The target is a MazG nucleotide pyrophosphohydrolase family protein from Bacillota.

Target sequence: MSLNNFRDEAGEFLKLIAAKNDMSDTLKINMLEEEFNILKEVMDNPDKLKHQIYDMLFILFEIASDHQFDLDSEWNEGRKRKEAKYISTCKE

Starting nanobody, numbered sequentially along the chain: QVQLQESGGGLVQPGGSLRLSCAASGFESDRGMMSWVRQAPGEGREWVSSILLRSGATYYADSVKGRFTIARDNVKNTLYLLMDSLKSDDTAVYYCARYTPGPEGVSWGQGTQVTVSS

Predicted structure:
């Protein structure tokens, strides 16, 4: 499955709450902040850490779904930017 | 199994006030959020307000800011919506919902009717 597929799956769950009105990016960012605080609490427990990573990713995909960001394209462009930076450095 | 039961709806005149309650049972986590969502006749669902269960942070739709207050009593496990300065546009069935990030999804109550009419 692609990042855009995960984006769309996460977006369907938010529609279950409210399809007509905007739940703002601020609300979702603050939900992500709460999940990040849990991540800090559980980082020494691999099973809990794994679950928190999933929950944080889910919220990021929900944000991307609201904006319909093309995450597959963004991943490829971001990888190209990193390769260009690091490969150029290594040649010298 | 999450169970949600709303109460406190009724008939009120414009400018009046109501307090809705949502009794919650069947969950013990402070993850996620609880929300009020309303649906007027012939319309889709409209998000009204949410509270994040861990921090207590609150959020409101623009249409209700300054008039509605969401609050939670953790001891009684009850969610409230305090509605002031009610208008005819607030007439709807009000639902309580629980959302947890991840695959657990959303739980809904059965709704309570609020009617604002002279």
């Amino acid at each position: 499955m692609s990042l855009n597929n995960f984006r769309d799956e996460a977006g369907e769950f938010l529609k279950l709450i409210a399809a007509k009105n905007d739940m703002s990016d601020t609300l979702k960012i603050n939900m992500l902040e709460e999940e990040f605080n849990i991540l800090k609490e559980v980082m020494d427990n691999p099973d809990k850490l794994k679950h928190q990573i999933y929950d944080m990713l889910f919220i990021l995909f929900e944000i991307a779904s609201d904006h319909q960001f093309d995450l597959d394209s963004e991943w490829n462009e971001g990888r190209k930017r990193k390769e260009a930076k690091y490969i150029s450095t290594c040649k010298e | 199994q999450v169970q949600l039961q709303e109460s406190g709806g009724g008939l009120v005149q414009p400018g009046g006030s109501l307090r809705l309650s949502c009794a919650a049972s069947g969950f013990e986590s402070d993850r996620g959020m609880m929300s009020w969502v309303r649906q007027a006749p012939g319309e889709g669902r409209e998000w009204v307000s949410s509270i994040l269960l861990r921090s207590g942070a609150t959020y409101y739709a623009d249409s209700v800011k300054g008039r509605f207050t969401i609050a939670r009593d953790n001891v009684k496990n009850t969610l409230y919506l305090l509605m002031d300065s009610l208008k005819s546009d607030d007439t709807a069935v009000y639902y309580c919902a629980r959302y947890t990030p991840g695959p657990e999804g959303v739980s809904w109550g059965q709704g309570t009717q609020v009617t604002v009419s002279s």

All structures and outcomes here are computed predictions, and none has been measured in a laboratory.

## Mutant 1: P103F

P103F, in CDR3, is predicted to bind better and becomes the baseline. The proline rests against target Y54, whereas the phenylalanine finds no lasting partner, and binder R45 loses a hydrogen bond to the backbone of target K15. These contacts do not explain the gain.

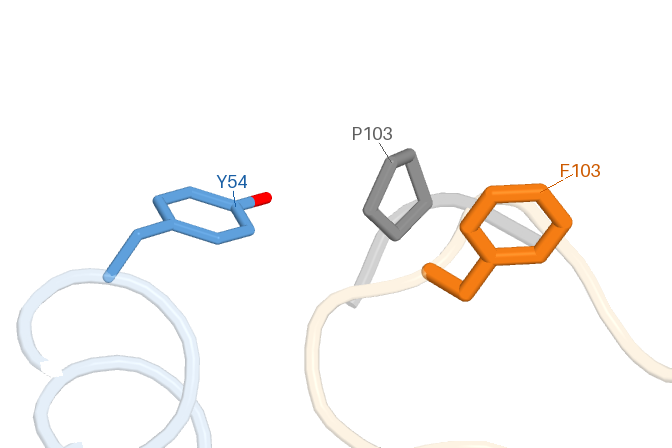
P103F beside target Y54, with the old side chain in gray, the new one in orange and the target in blue. In every panel, a dashed line is a polar contact in that particular model; the discussion ignores those that don't recur across predictions.

## Mutant 2: S55Y+G102A

S55Y+G102A ranks lower than the baseline and is dropped. In CDR2, S55 hydrogen bonds to target E34 through both backbone and side chain, while G102 in CDR3 grazes target Y54, D55 and F58. The mutant cannot be placed reliably, so crowding at either small residue is only a possibility.

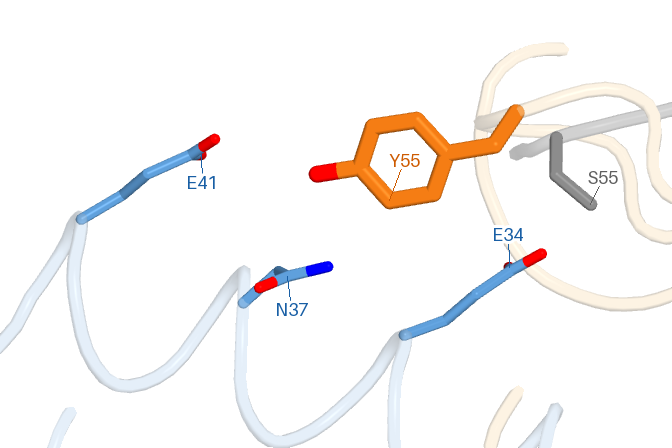
S55Y with target E34, N37 and E41.

## Mutant 3: A57Q

A57Q is predicted to be neutral, and the baseline stands. This CDR2 alanine has no stable contact, while the longer glutamine reaches target N30 with a hydrogen bond. Binder V106 and W108 meanwhile lose their packing against target L16, which may offset the new bond.

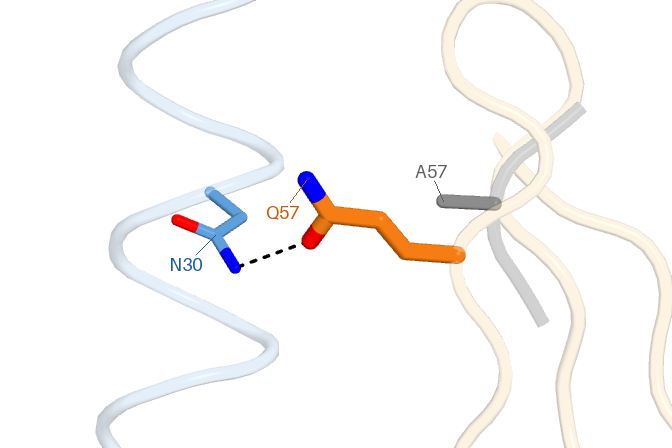
A57Q with target N30.

## Mutant 4: Y59I

Y59I is predicted to bind far worse and is discarded. The CDR2 tyrosine lies against target L27 and N30 and hydrogen bonds to the latter. With isoleucine, no dependable complex emerges. A branched aliphatic side chain may fit this helix surface poorly where a flat ring lies comfortably.

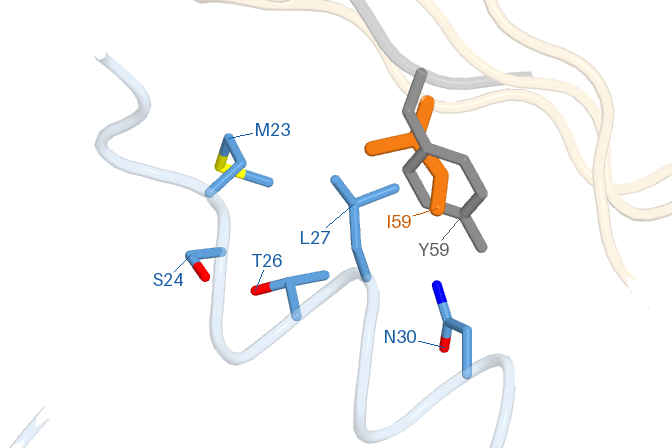
Y59I with target M23, T26, L27 and N30.

## Mutant 5: S55N+Y59R

By the score, S55N+Y59R is far inferior, so neither mutation is kept. Both alter CDR2 hydrogen bonders: serine pairs with target E34, and tyrosine with target N30. Arginine would also bring charge near the nonpolar target L27, but the mutant's placement is uncertain and the two effects cannot be separated.

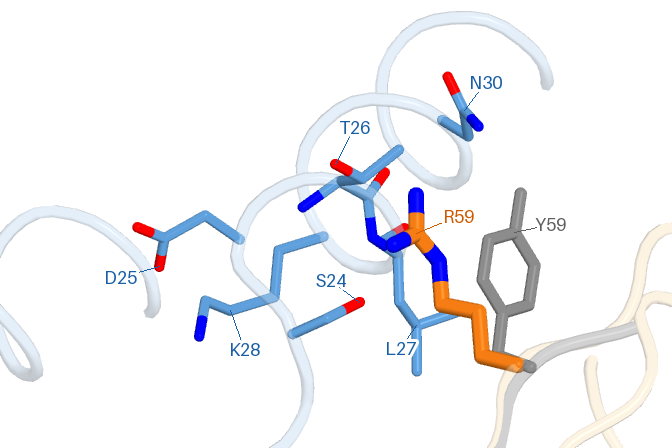
Y59R, laid onto the earlier design's pose, near target T26, L27, K28 and N30.

## Mutant 6: Y59F+G102S

Y59F+G102S ranks about level with the baseline, which is retained. Phenylalanine gives up the hydrogen bond to target N30 but still covers L27 and N30, and adds T26. Serine only brushes target D55. The tyrosine hydroxyl therefore appears dispensable when the ring remains.

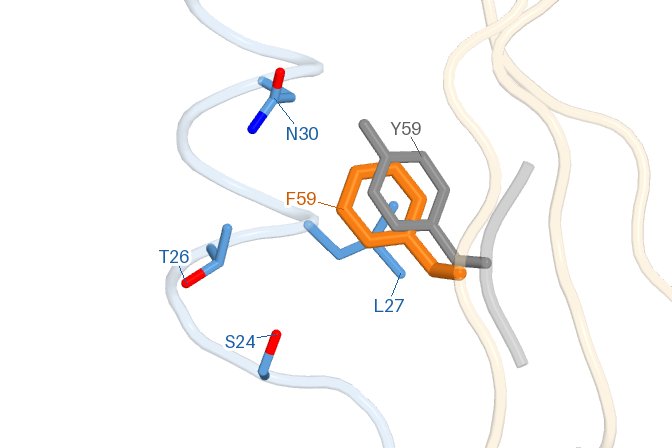
Y59F with target S24, T26, L27 and N30.

## Mutant 7: L52W+Y59W

L52W+Y59W is predicted to be strongly deleterious and is set aside. Binder L52 nestles among target L27, N30, M31 and E34, and the tyrosine shares part of that patch. Two bulky indoles may overfill this stretch of helix, although the model offers no trustworthy arrangement to confirm it.

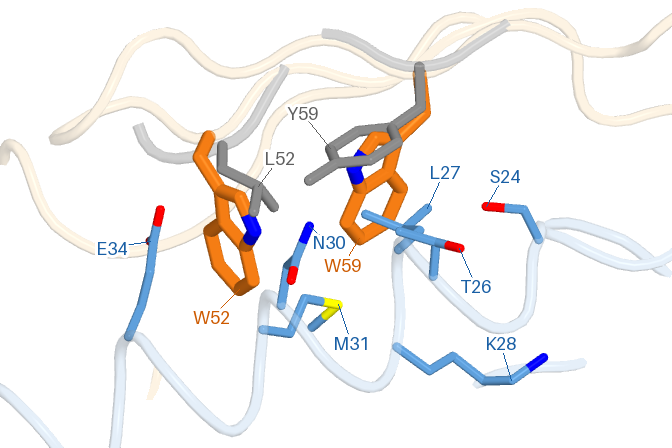
L52W+Y59W, laid onto the earlier design's pose, near target L27, N30, M31 and E34.

## Mutant 8: R31H+Y59G

R31H+Y59G ranks higher and becomes the baseline. In CDR1, arginine's salt bridges to target E35 and D55 give way to a histidine that hydrogen bonds to E35 and sits against E35 and I38. Glycine surrenders the tyrosine's contacts, keeping only a faint touch on target L27.

The interface also shifts elsewhere. Binder W47 gains a backbone-to-backbone hydrogen bond with target K20, and binder Y99 and V106 meet target F13. Binder M33 leaves target L27, and binder V106 and W108 leave target L16. This reseating may explain why glycine is tolerated where isoleucine is not, but neither mutation can be credited alone.

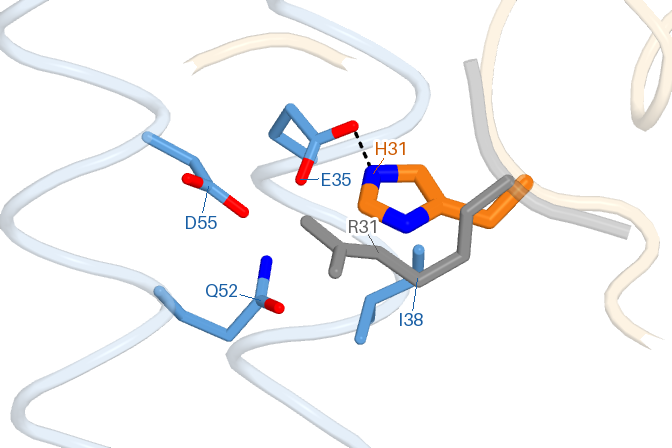
R31H with target E35, I38, Q52 and D55.

## Mutant 9: M33V+L52D

M33V+L52D is predicted to bind much worse, leaving the baseline unchanged. Valine shortens the CDR1 side chain that reaches target M23. Aspartate puts a negative charge where leucine meets target L27, M31 and the acidic E34. Lost packing and repulsion are plausible causes, though the mutant has no well-defined binding mode.

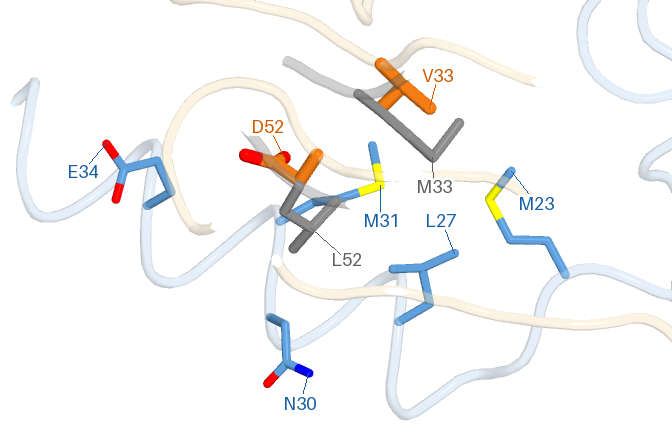
M33V+L52D with target M23, L27, M31 and E34.

## Mutant 10: A57L+F103P

A57L+F103P is inferior by the score and is not adopted. Leucine adds target L27 to the N30 contact that alanine now makes, while proline loses phenylalanine's slight touch on target Y54.

In the framework, W47 gains target A18 and A19, and W108 regains target L16. However, binder R45 loses its backbone hydrogen bonds with target A19 and K20, and binder E46 parts from that lysine. The added packing may not compensate for the lost backbone pairing.

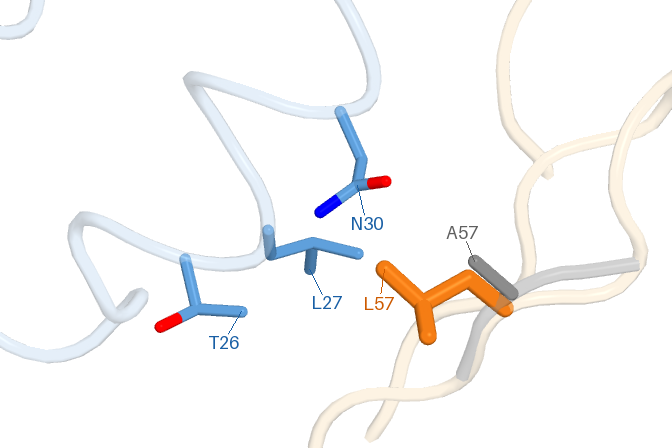
A57L with target T26, L27 and N30.

## Mutant 11: P101D+G105K

P101D+G105K ranks far lower and is rejected. In CDR3, P101 fits among target M31, E35, D55 and I59, while G105 skims target F13. The mutant's orientation is unresolved, but an aspartate between two target carboxylates would probably be repelled, and lysine may crowd the aromatic ring.

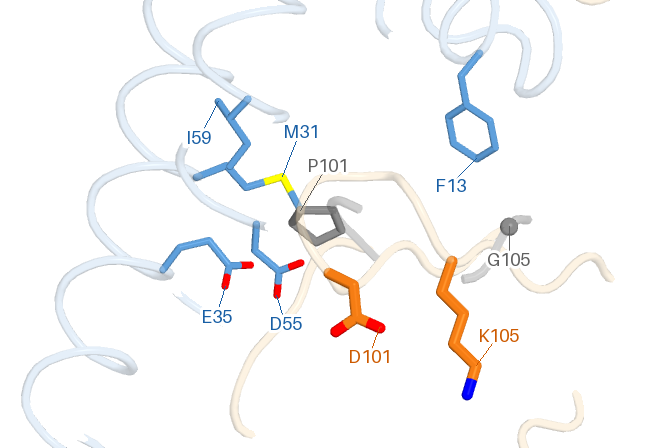
P101D+G105K with target F13, M31, E35, D55 and I59.

## Mutant 12: L52F+A57S

L52F+A57S is predicted to be highly deleterious, and the baseline holds. Both original residues contact target N30, with leucine also meeting L27, M31 and E34. No reliable complex is obtained. As with tryptophan, a ring at binder position 52 may be too bulky, although the serine could contribute.

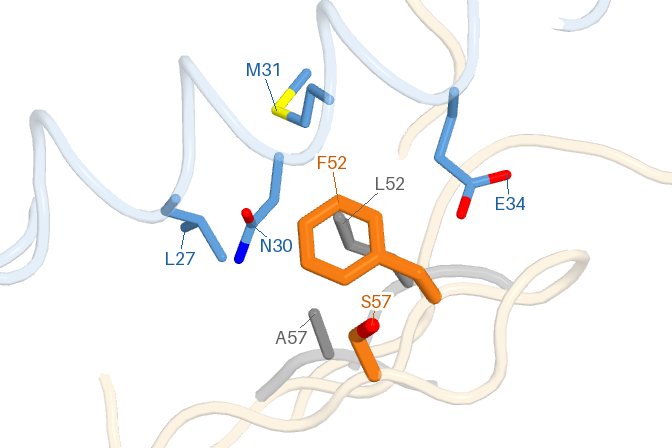
L52F+A57S with target L27, N30, M31 and E34.

## Mutant 13: T100Q+E104F

T100Q+E104F is predicted to bind far better and is carried forward as the baseline. Neither threonine nor glutamine holds a target contact at this CDR3 position. The glutamate has none either, and its replacement only grazes target F13. Binder D62 gains a backbone hydrogen bond to target D22.

These small changes hardly account for so large a gain. Removing a negative charge near an acidic target may help, as may a change in loop shape.

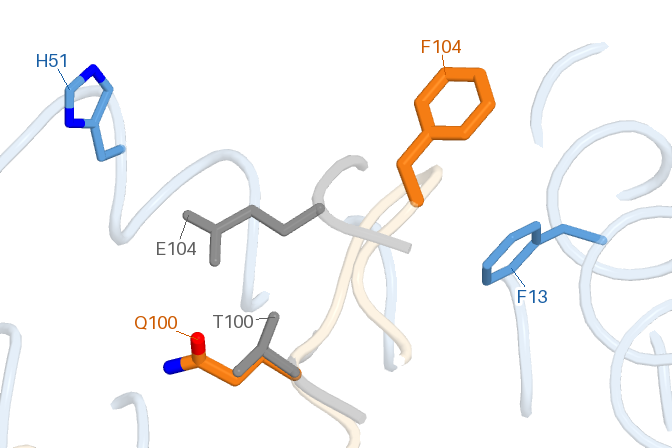
T100Q+E104F with target F13 and H51.

## Mutant 14: H31K+F103P

H31K+F103P ranks lower and is not retained. Lysine leans on target I38, as histidine does. Binder F103 now lies against target E9, F13 and F58, whereas proline meets F13, Y54 and F58. The result agrees with the earlier preference for phenylalanine over proline, although lysine may share the cost.

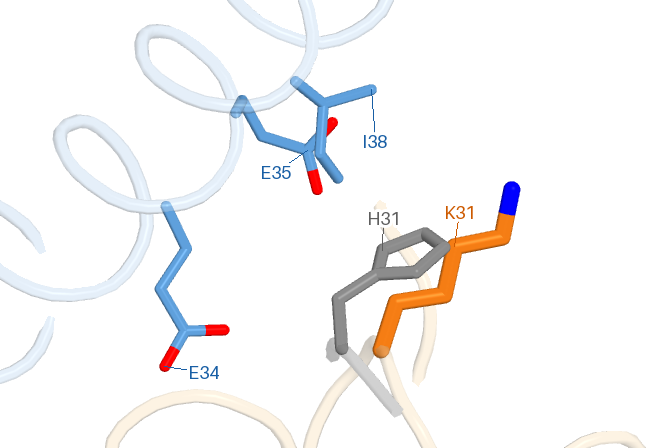
H31K with target E34, E35 and I38.

## Mutant 15: L52W+G102V

The score puts L52W+G102V far below the baseline, which stays. Tryptophan again replaces the leucine seated among target L27, N30, M31 and E34, and valine replaces a glycine lying just against target F13, Y54 and F58. Either enlargement could obstruct docking, but the predicted geometry is too uncertain to say which.

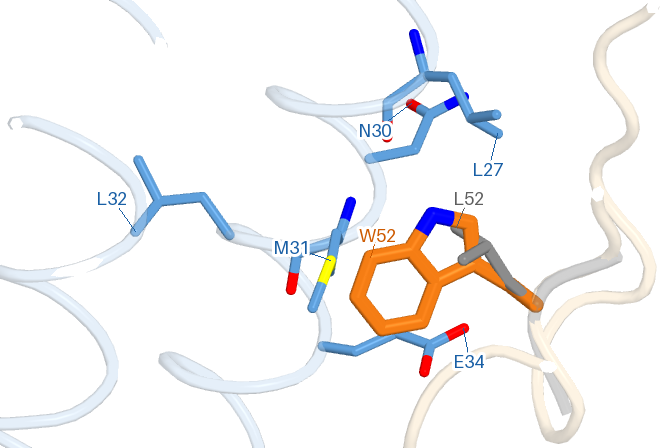
L52W, laid onto the earlier design's pose, near target L27, N30, M31 and E34.

## Mutant 16: Q100V

Q100V leaves predicted binding about the same, so the baseline keeps glutamine. Neither side chain engages the target steadily, which suggests a permissive position. Binder P101 loses contact with target M31, and binder V106 with target F13, at no evident cost.

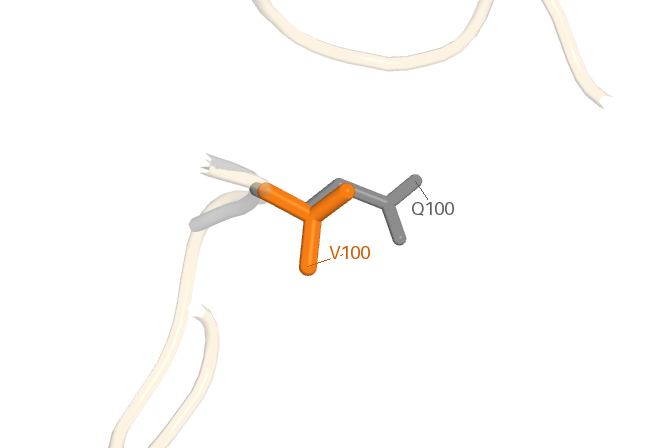
Q100V, with no target residue close enough to be drawn.

## Mutant 17: Y99L

Y99L is predicted to be neutral and does not displace the baseline. The CDR3 tyrosine contacts target F13, I17 and M31 and hydrogen bonds to target E62. Leucine retains only I17, while binder M33 regains target L27. Nonpolar contact with target I17 may be enough here.

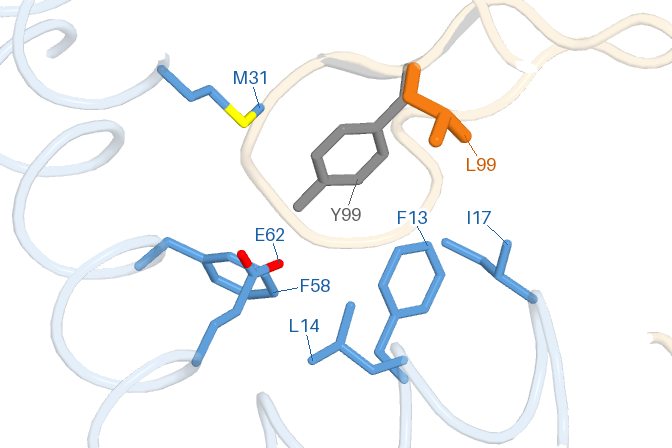
Y99L with target F13, I17, M31 and E62.

## Mutant 18: S50R+G59L

S50R+G59L is greatly inferior by the score and is abandoned. Both small CDR2 residues lightly touch target L27, and serine also grazes target M23. The model cannot settle on a placement. Arginine may force bulk and charge against this nonpolar patch, and leucine may fit as poorly as isoleucine seems to.

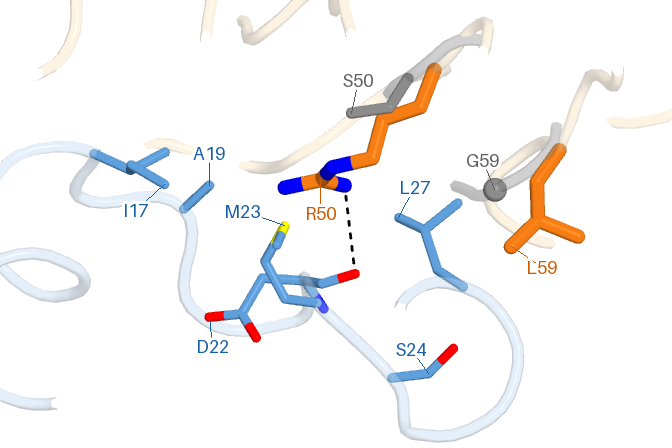
S50R+G59L with target I17, D22, M23 and L27.

## Mutant 19: A57Q+Y99L+Q100V

A57Q+Y99L+Q100V is predicted to be beneficial and becomes the baseline. Glutamine keeps alanine's packing against target N30 and adds a hydrogen bond. Leucine again retains only target I17 from the tyrosine's partners, valine now brushes target M31, and binder F103 gains a backbone hydrogen bond to target Y54.

Each mutation is neutral alone, although A57Q is tested singly only on an earlier baseline. Small effects may add up, or the changed background may matter.

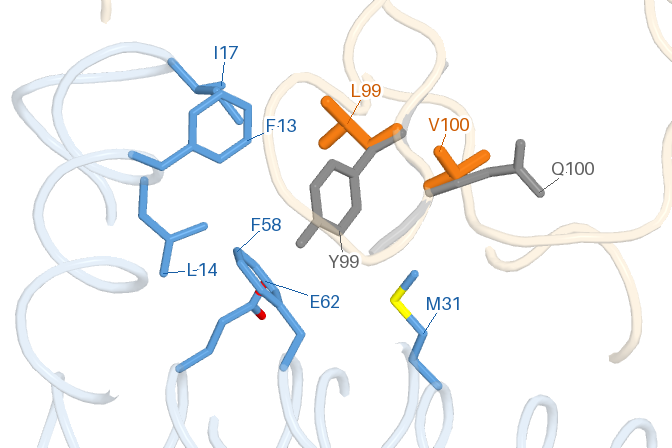
Y99L+Q100V with target F13, I17, M31, F58 and E62.

## The resulting design

The best design overall is mutant 19: QVQLQESGGGLVQPGGSLRLSCAASGFESDHGMMSWVRQAPGEGREWVSSILLRSGQTGYADSVKGRFTIARDNVKNTLYLLMDSLKSDDTAVYYCARLVPGFFGVSWGQGTQVTVSS

Relative to the start it carries R31H+A57Q+Y59G+Y99L+T100V+P103F+E104F. It ranks far higher than the starting nanobody, and its interface is predicted with confidence.

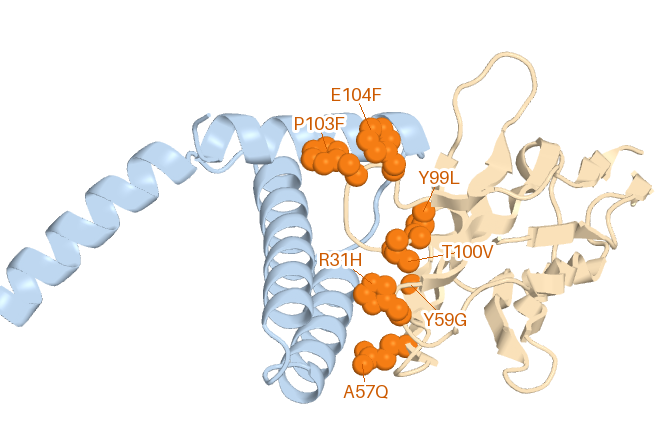
The whole final complex, with the target in pale blue, the binder in pale orange and side chains that differ from the start as orange spheres.

## What the predictions favor

Against the target helix bearing L27, N30, M31 and E34, the predictions favor a moderately sized nonpolar residue flanked by hydrogen bonders. Binder L52 supplies the packing, S55 and Q57 bond to target E34 and N30, and binder R54 forms a salt bridge with target E41. Binder H31 serves target E35 and I38 without arginine's salt bridges.

In CDR3, they favor a compact, uncharged P101 and an aromatic F103, which ends up against target F13 and F58. Phenylalanine in place of binder E104 accompanies the largest gain, though it is never tested alone. Position 99 accepts tyrosine or leucine against target I17, and position 100 is tolerant. The framework also carries part of the interface, with R45 and W47 pairing with the backbone of the target loop around K20.

The predictions disfavor aromatic or acidic residues at binder position 52, a carboxylate at 101, and bulky residues at 50, 55, 102 or 105, although all of this evidence comes from paired mutations. Position 59 accommodates tyrosine, phenylalanine or, alongside H31, glycine. Isoleucine is strongly disfavored there on its own, and leucine, arginine and tryptophan appear there only in mutants that rank far lower.